# Reading substitutions in an antibody against acylphosphatase

The target is acylphosphatase, a small enzyme that hydrolyses acyl phosphates.

Target sequence: MKSNEKTIMHATINVYGHVQGVSFRAYTRRKAQELDLKGYVKNLRDGTVLIEVEGPKDKIKQLYEWAKTSGSPASEVSGADISWSAQLKNYKIFQIELF

The binder is an antibody Fv, with each chain numbered sequentially.

Starting binder: VH: QVQLVQSGAEVKKPGASVKVSCKASGYTFTDYDMSWVRQAPGQGLEWMGVILPNGYTNYAQKLQGRVTMTTDTSTSTAYMELRSLRSDDTAVYYCARSEDEILQVWGQGTTVTVSS VL: DIQMTQSPSSLSASVGDRVTITCRASEDIDILLSWYQQKPGKAPKLLIYAADKLQTGVPSRFSGSGSGTDFTLTISSLQPEDFATYYCQQAYLTTTFGQGTKLEIK

In silico complex, binder last:
Amino acid sequence: MKSNEKTIMHATINVYGHVQGVSFRAYTRRKAQELDLKGYVKNLRDGTVLIEVEGPKDKIKQLYEWAKTSGSPASEVSGADISWSAQLKNYKIFQIELF
Amino acid sequence: QVQLVQSGAEVKKPGASVKVSCKASGYTFTDYDMSWVRQAPGQGLEWMGVILPNGYTNYAQKLQGRVTMTTDTSTSTAYMELRSLRSDDTAVYYCARSEDEILQVWGQGTTVTVSS
Amino acid sequence: DIQMTQSPSSLSASVGDRVTITCRASEDIDILLSWYQQKPGKAPKLLIYAADKLQTGVPSRFSGSGSGTDFTLTISSLQPEDFATYYCQQAYLTTTFGQGTKLEIK
């Protein structure tokens, strides 16, 4: 039985804790680029970080686990959520979004 | 009008501490970060750190251990304390209302002179 | 830390000139670059954010461009009140400022 390793998924990740003002978005962009993922990362006004990301499911899971357990060096992540969707936005790059 | 008004000039001896205040008006204080930047005489701008509305801080590595930033939301005032002052801490100290480290509105500056 | 290098360190220009100041980041900072103007004895003033967004109240003769590592501030027709020092600032990893560009009016 052959799996389709290249099936592209969309995920929404929310990250909680001391995650703003600590370069979290820059490190997320670096990690996403290493994993060849597309999407964006944004600081939300409630103090959380939003990641919208597309790519192979196993690569998205790696990004999620990194965000949940590590984050940026100065961050203190208290938790993270992930939601999956098959409906794609077709992002071309991974970028930082402002306000 | 958005305005940041800082406390007056300070003259200090080496080893002392200084605490600069920054009173905000004209906006919802808890909707924005407060960043602190200093400028030594004849020099460029140096970022010191940021305090978020929830009290989280991030300081420049060079100042870690010597700086404390706080806020008092009941008075819409931010504070920056720098301890163990040295002569090379002589500078103008600015507060700036910020979002995503975009420094939108600046205080007038507070001159701190450290001399023996 | 990300090094921000401005060019030139100083320049002289005449009223009406088109002036270009550049800022180079030591690594890719996306569009997270701002430009500030500082006049002697005054606090800096935000001109441009997100590389190319004009701050409210800033004259339209100021513009910004670039992404990644190379950024430009342009003054399309220099005015006497534009005599100042200009700083770029990255907000990608913590934040750092360029060393400044002093603009003198001939």

The site spans the target's G17–S23 loop, a helix bearing R25, A26, Y27, R29 and R30, strand residue N43, and the I96–F99 tail. All structures and binding effects here are computed, not measured.

Each mutant is compared with the template, the best design so far. Binder residues are marked heavy or light; unmarked residues belong to the target.

## Light D30A

Q: Light D30 forms a salt bridge with R29 and a hydrogen bond to the I96 backbone. How would binding shift with alanine here?

A: It would probably strengthen, and this mutant becomes the template. Alanine only grazes R29, while heavy D31 gains a salt bridge with R45. Light D28 already pairs with R29, so a second acid may not repay the cost of shedding its water.

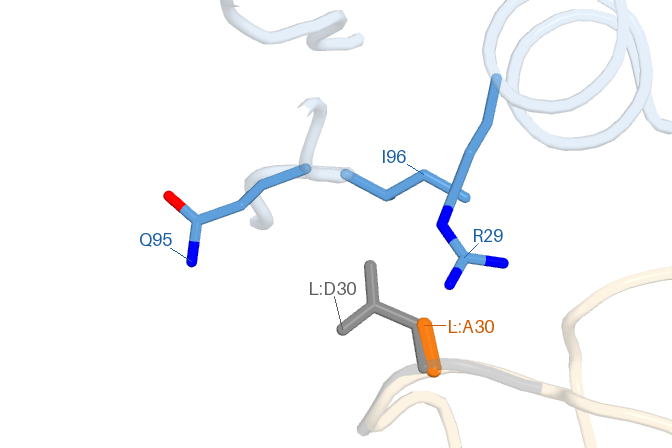
Light D30A near R29, Q95 and I96, with the old side chain gray, the new one orange and target residues blue. Throughout, dashed lines are the polar contacts of just the one model drawn; a bond that most other predictions lack is treated as absent in the text.

## Heavy T57K, light L32I and light Y92D

Q: Heavy T57 grazes H18, and light L32 rests against I96 and L98. Light Y92 lies on A26 and I96 and hydrogen-bonds to R29. Are these substitutions likely to make the binder stickier?

A: No, likely less sticky. Heavy K57 and light I32 keep their predecessors' contacts. Light D92 forms salt bridges with R29 and R30 but leaves A26 and I96, suggesting that charge cannot replace the ring.

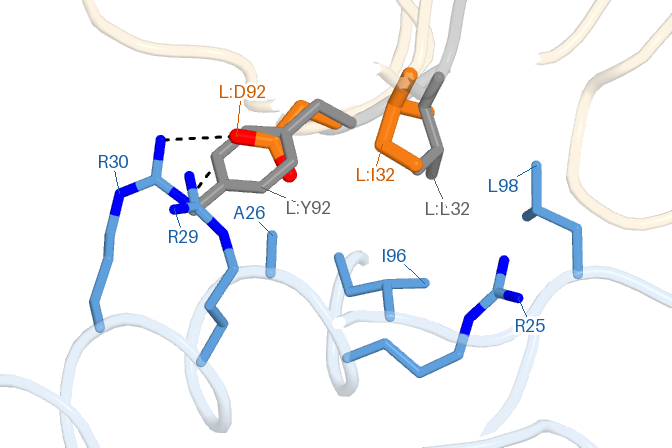
Light Y92D and L32I among A26, R29, R30, I96 and L98.

## Light A91Y and L93I

Q: Light A91 has no lasting target contact, and light L93 sits against A26 and Y27. Does this pair gain affinity?

A: Yes, predicted affinity improves, and both substitutions enter the template. Light Y91 just reaches L98, while light I93 keeps leucine's partners. A snugger hydrophobic fit is plausible, but neither substitution can be credited alone.

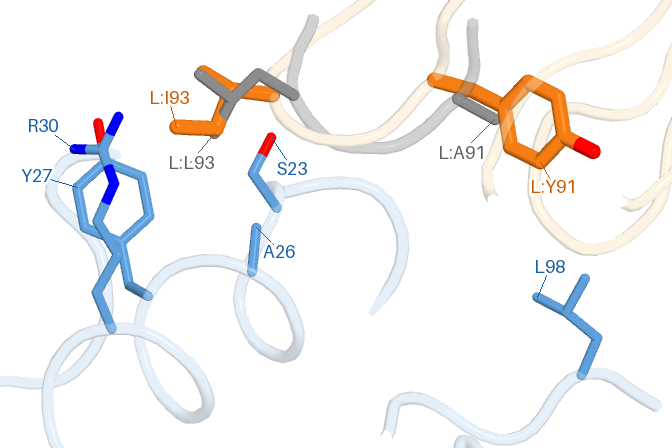
Light L93I and A91Y beside A26, Y27 and L98.

## Heavy E99R and light I93M

Q: Heavy E99 leans on F99, and light I93 on A26 and Y27. Would these substitutions hurt how the binder sticks?

A: No, likely no real effect, so the template stays. Both new side chains keep those contacts, although heavy R99 nears the like-charged R45. Nonpolar contact may matter more here than exact identity.

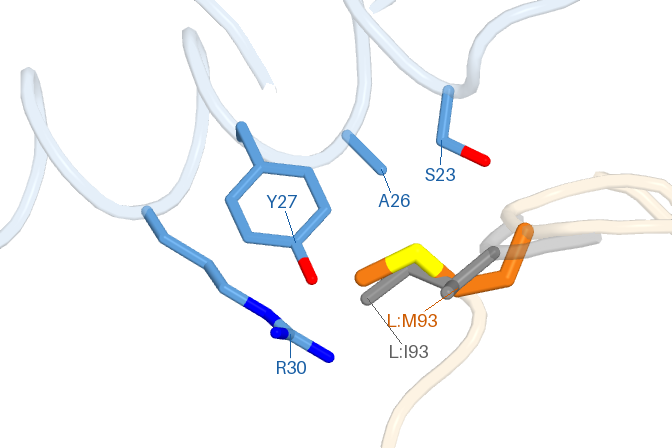
Light I93M beside S23, A26, Y27 and R30.

## Heavy D31S

Q: In the template, heavy D31 only brushes R45. How would binding respond to serine?

A: It would probably not shift, and the template stands. Serine makes no lasting contact, so the acid's link to R45 seems dispensable.

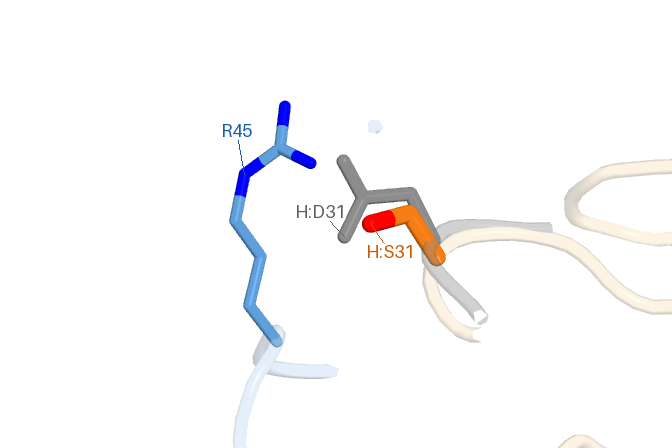
Heavy D31S near R45.

## Heavy T30G

Q: Heavy T30 has no stable contact with the target. Is glycine likely to make the binder stickier?

A: No, likely unchanged, and it is not adopted. Glycine makes no contact either, as expected outside the interface.

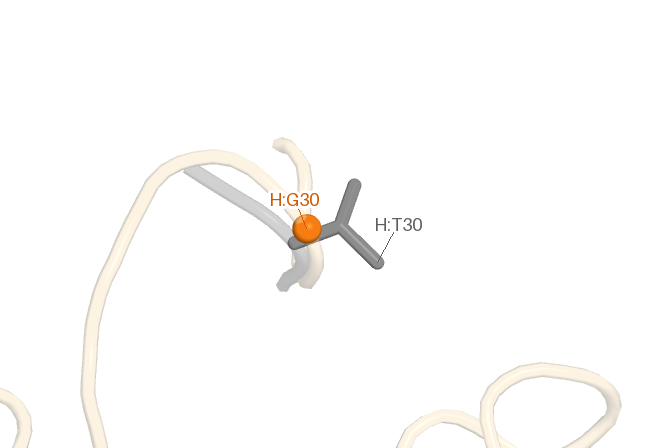
Heavy T30G, with no target residue close enough to draw.

## Heavy L52H, heavy D100R and light Y91F

Q: Heavy L52 touches Q20, and light Y91 grazes L98. Heavy D100 nestles among R25, L98 and F99, forming a salt bridge with R25 and hydrogen bonds to N43 and the F99 backbone. Is this a gain-of-affinity combination?

A: No, predicted affinity falls sharply. Heavy H52 loses Q20, while light F91 settles against L98. Heavy R100 gives up the bonds to R25 and N43 and approaches R45, and neighbouring heavy residues lose F99. Reversing the charge beside target arginines is the likeliest cause.

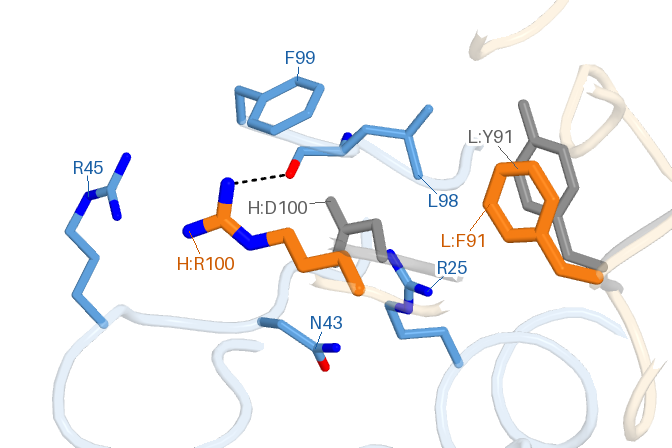
Heavy D100R and light Y91F among R25, N43, R45, L98 and F99.

## Heavy Y56F and light Y92F

Q: Heavy Y56 covers G17 and H18, while light Y92 contacts A26, I96 and R29. Would removing both hydroxyls hurt binding?

A: Yes, it is predicted to hurt. Heavy F56 trades G17 for V22. Light F92 keeps A26 and I96 but cannot hydrogen-bond to R29. Either change could be responsible.

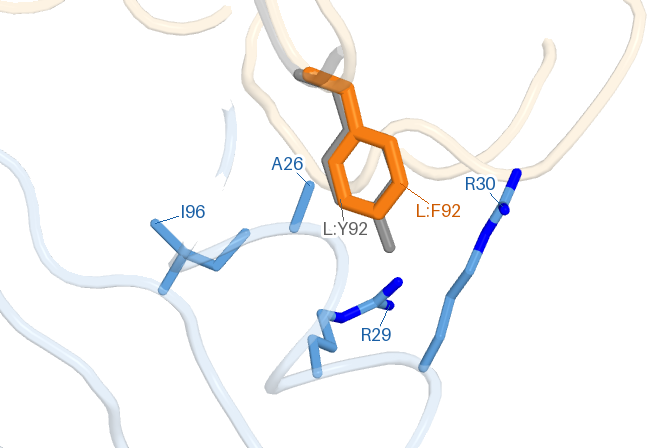
Light Y92F beside A26, R29, R30 and I96.

## Heavy D100Y and light D28Q

Q: Heavy D100 pairs with R25 and bonds to N43 and F99; light D28 pairs with R29. How would binding shift with these substitutions?

A: It would likely weaken greatly. The mutant has no reliably modelled binding position, so its contacts are unknown. Losing both acids, and crowding tyrosine into aspartate's space, could explain this.

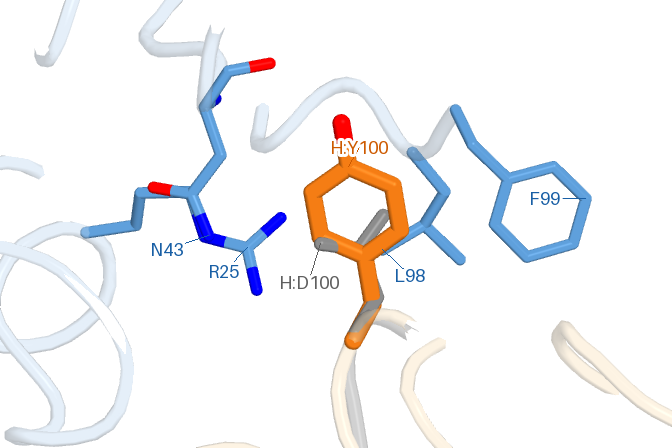
Heavy D100Y overlaid on the template's pose, near R25, N43, L98 and F99.

## Light I93F and T94I

Q: Light I93 meets A26 and Y27, and the backbone of light T94 hydrogen-bonds to S23. Are larger side chains likely to make the binder stickier?

A: No, likely less sticky. Light F93 adds contact with S23, but light I94 loses the hydrogen bond. The extra bulk may displace the loop.

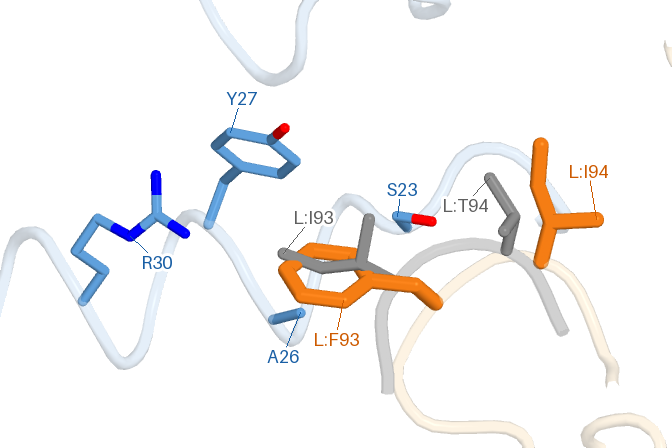
Light I93F and T94I near S23, A26, Y27 and R30.

## Heavy Y56R and light T94G

Q: Heavy Y56 lies over G17 and H18, and light T94 bonds to S23 through its backbone. Does this pair gain affinity?

A: No, it reduces predicted affinity. Heavy R56 keeps H18 but loses G17, and light L32 slips off L98. Light G94 preserves the S23 bond, so suspicion falls on the missing ring.

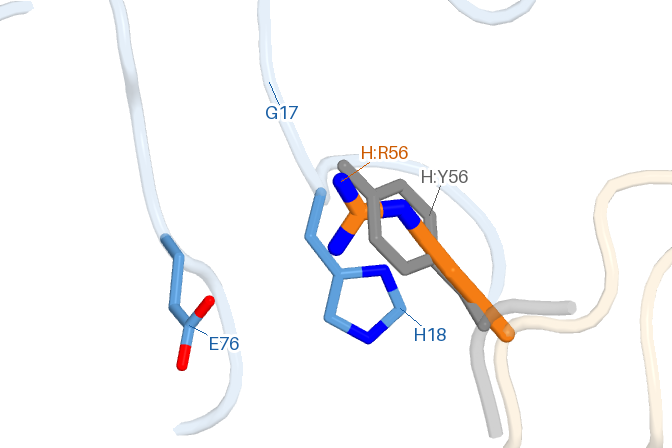
Heavy Y56R near G17, H18 and E76.

## Light T94G

Q: Light T94 holds S23 by a backbone hydrogen bond. Would glycine alone hurt binding?

A: No, likely no real effect, and the template is retained. The bond survives without a side chain. This points to heavy Y56R as the previous mutant's liability.

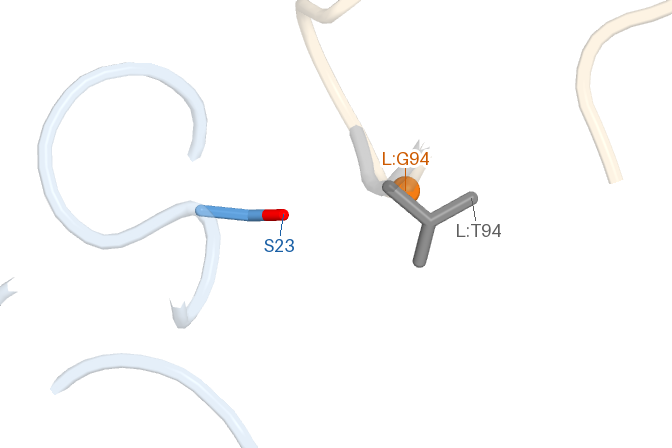
Light T94G beside S23.

## Heavy Y56F and light I93Q

Q: Heavy Y56 contacts G17 and H18; light I93 contacts A26 and Y27. How would binding shift with this pair?

A: It would likely weaken. Heavy F56 again exchanges G17 for V22. Light Q93 reaches S23 and hydrogen-bonds to R30 but leaves A26, and light L32 loses L98. The new polar bond seemingly fails to offset these losses.

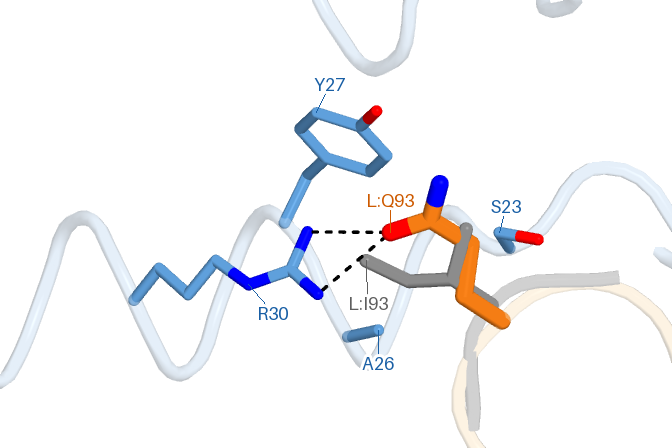
Light I93Q among S23, A26, Y27 and R30.

## Heavy D31K, heavy D100L and light D28T

Q: Heavy D31 skims R45, heavy D100 holds R25, N43 and F99, and light D28 pairs with R29. Is replacing these acids likely to make the binder stickier?

A: No, likely far less sticky, and the complex cannot be modelled with confidence. Leucine is close to aspartate in size but cannot make its polar bonds. Every mutant replacing heavy D100 has fared badly, though always alongside other substitutions.

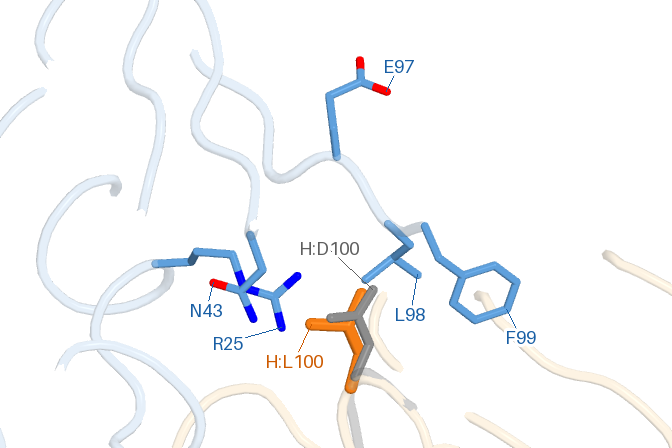
Heavy D100L overlaid on the template's pose, near R25, N43, E97, L98 and F99.

## Heavy Y56F and light Y92V

Q: Heavy Y56 rests on G17 and H18, while light Y92 spans A26, I96 and R29. Is this a gain-of-affinity pair?

A: No, predicted affinity drops steeply. Heavy F56 shifts as before, light V92 reaches only A26, and light I93 loses Y27. The loss was milder when heavy Y56F accompanied light Y92F, suggesting that the ring at light 92 matters.

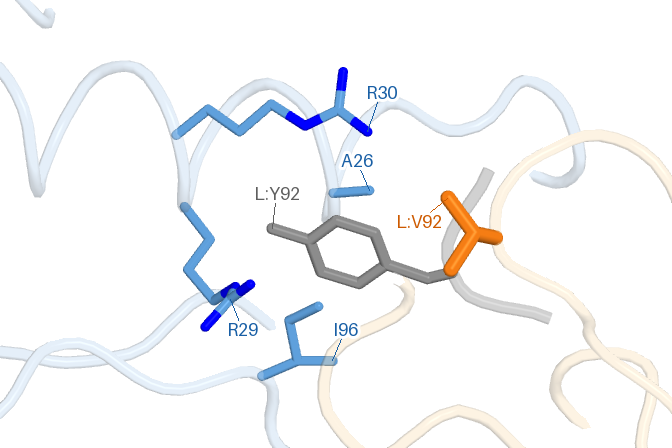
Light Y92V near A26, R29, R30 and I96.

## Heavy S98T, heavy E99R and light T94G

Q: Heavy S98 has no lasting contact, heavy E99 touches F99, and light T94 bonds to S23. Would these substitutions hurt binding?

A: No, they should help, actually, and all three join the template. Heavy T98 stays off the target, heavy R99 keeps F99, light G94 keeps S23, and light L32 loses L98. These contacts do not explain the gain.

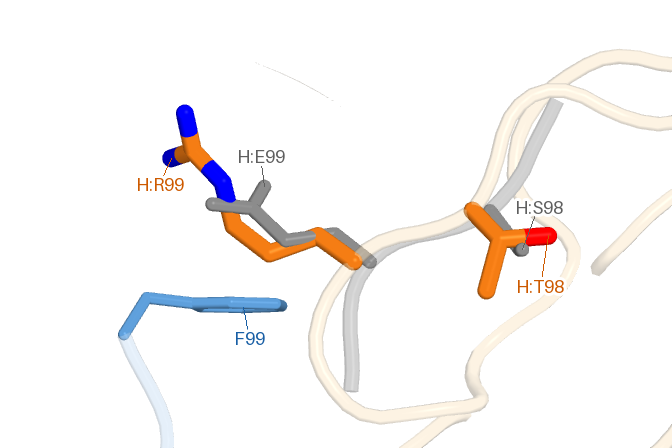
Heavy E99R and S98T near F99.

## Light A50S and I93F

Q: Light A50 grazes L98, and light I93 sits against A26 and Y27. How would binding shift with serine and phenylalanine?

A: It would likely weaken, so the template stays. Both keep their contacts and heavy E101 gains a bond to the G21 backbone, but heavy N58 loses V22 and light E27 loses its R30 salt bridge. Both mutants carrying light F93 fare worse, hinting that the ring is too bulky.

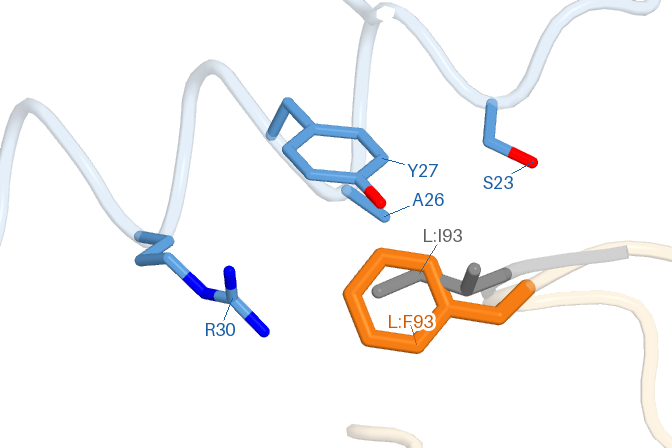
Light I93F beside S23, A26, Y27 and R30.

## What this target wants

The best design carries heavy S98T and E99R with light D30A, A91Y, L93I and T94G. It is predicted to bind far better than the start, with a confidently modelled interface.

Final binder: VH: QVQLVQSGAEVKKPGASVKVSCKASGYTFTDYDMSWVRQAPGQGLEWMGVILPNGYTNYAQKLQGRVTMTTDTSTSTAYMELRSLRSDDTAVYYCARTRDEILQVWGQGTTVTVSS VL: DIQMTQSPSSLSASVGDRVTITCRASEDIAILLSWYQQKPGKAPKLLIYAADKLQTGVPSRFSGSGSGTDFTLTISSLQPEDFATYYCQQYYIGTTFGQGTKLEIK

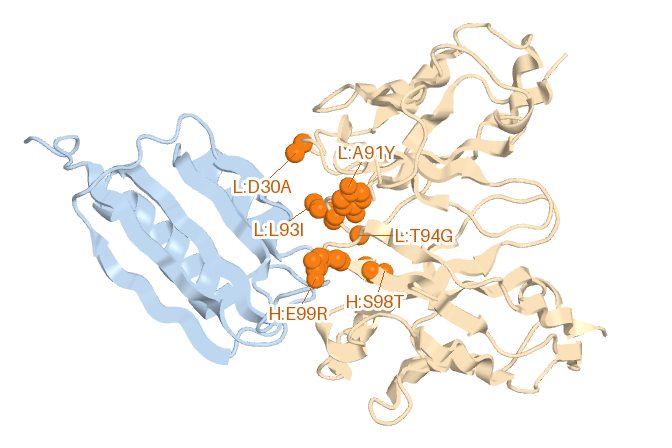
The final complex, target pale blue and binder pale orange, with side chains that differ from the start as orange spheres.

The predictions favor well-placed acids: heavy D100 against R25, N43 and the F99 backbone, light D28 against R29, and light E27 against R30. More acid is not always better, since alanine is preferred at light 30.

They also favor tyrosine at light 92, bridging A26, I96 and R29, and at heavy 56, over G17 and H18. Light 93 suits an aliphatic side chain against A26 and Y27, while light 94 needs only its backbone bond to S23. Heavy L52 and N58 hold the Q20–V22 stretch, and heavy R99, heavy I102 and light Y49 surround F99.

Although most evidence comes from combined substitutions, the predictions argue against replacing heavy D100, giving up either of those two tyrosines, or adding bulk at light 93 and 94.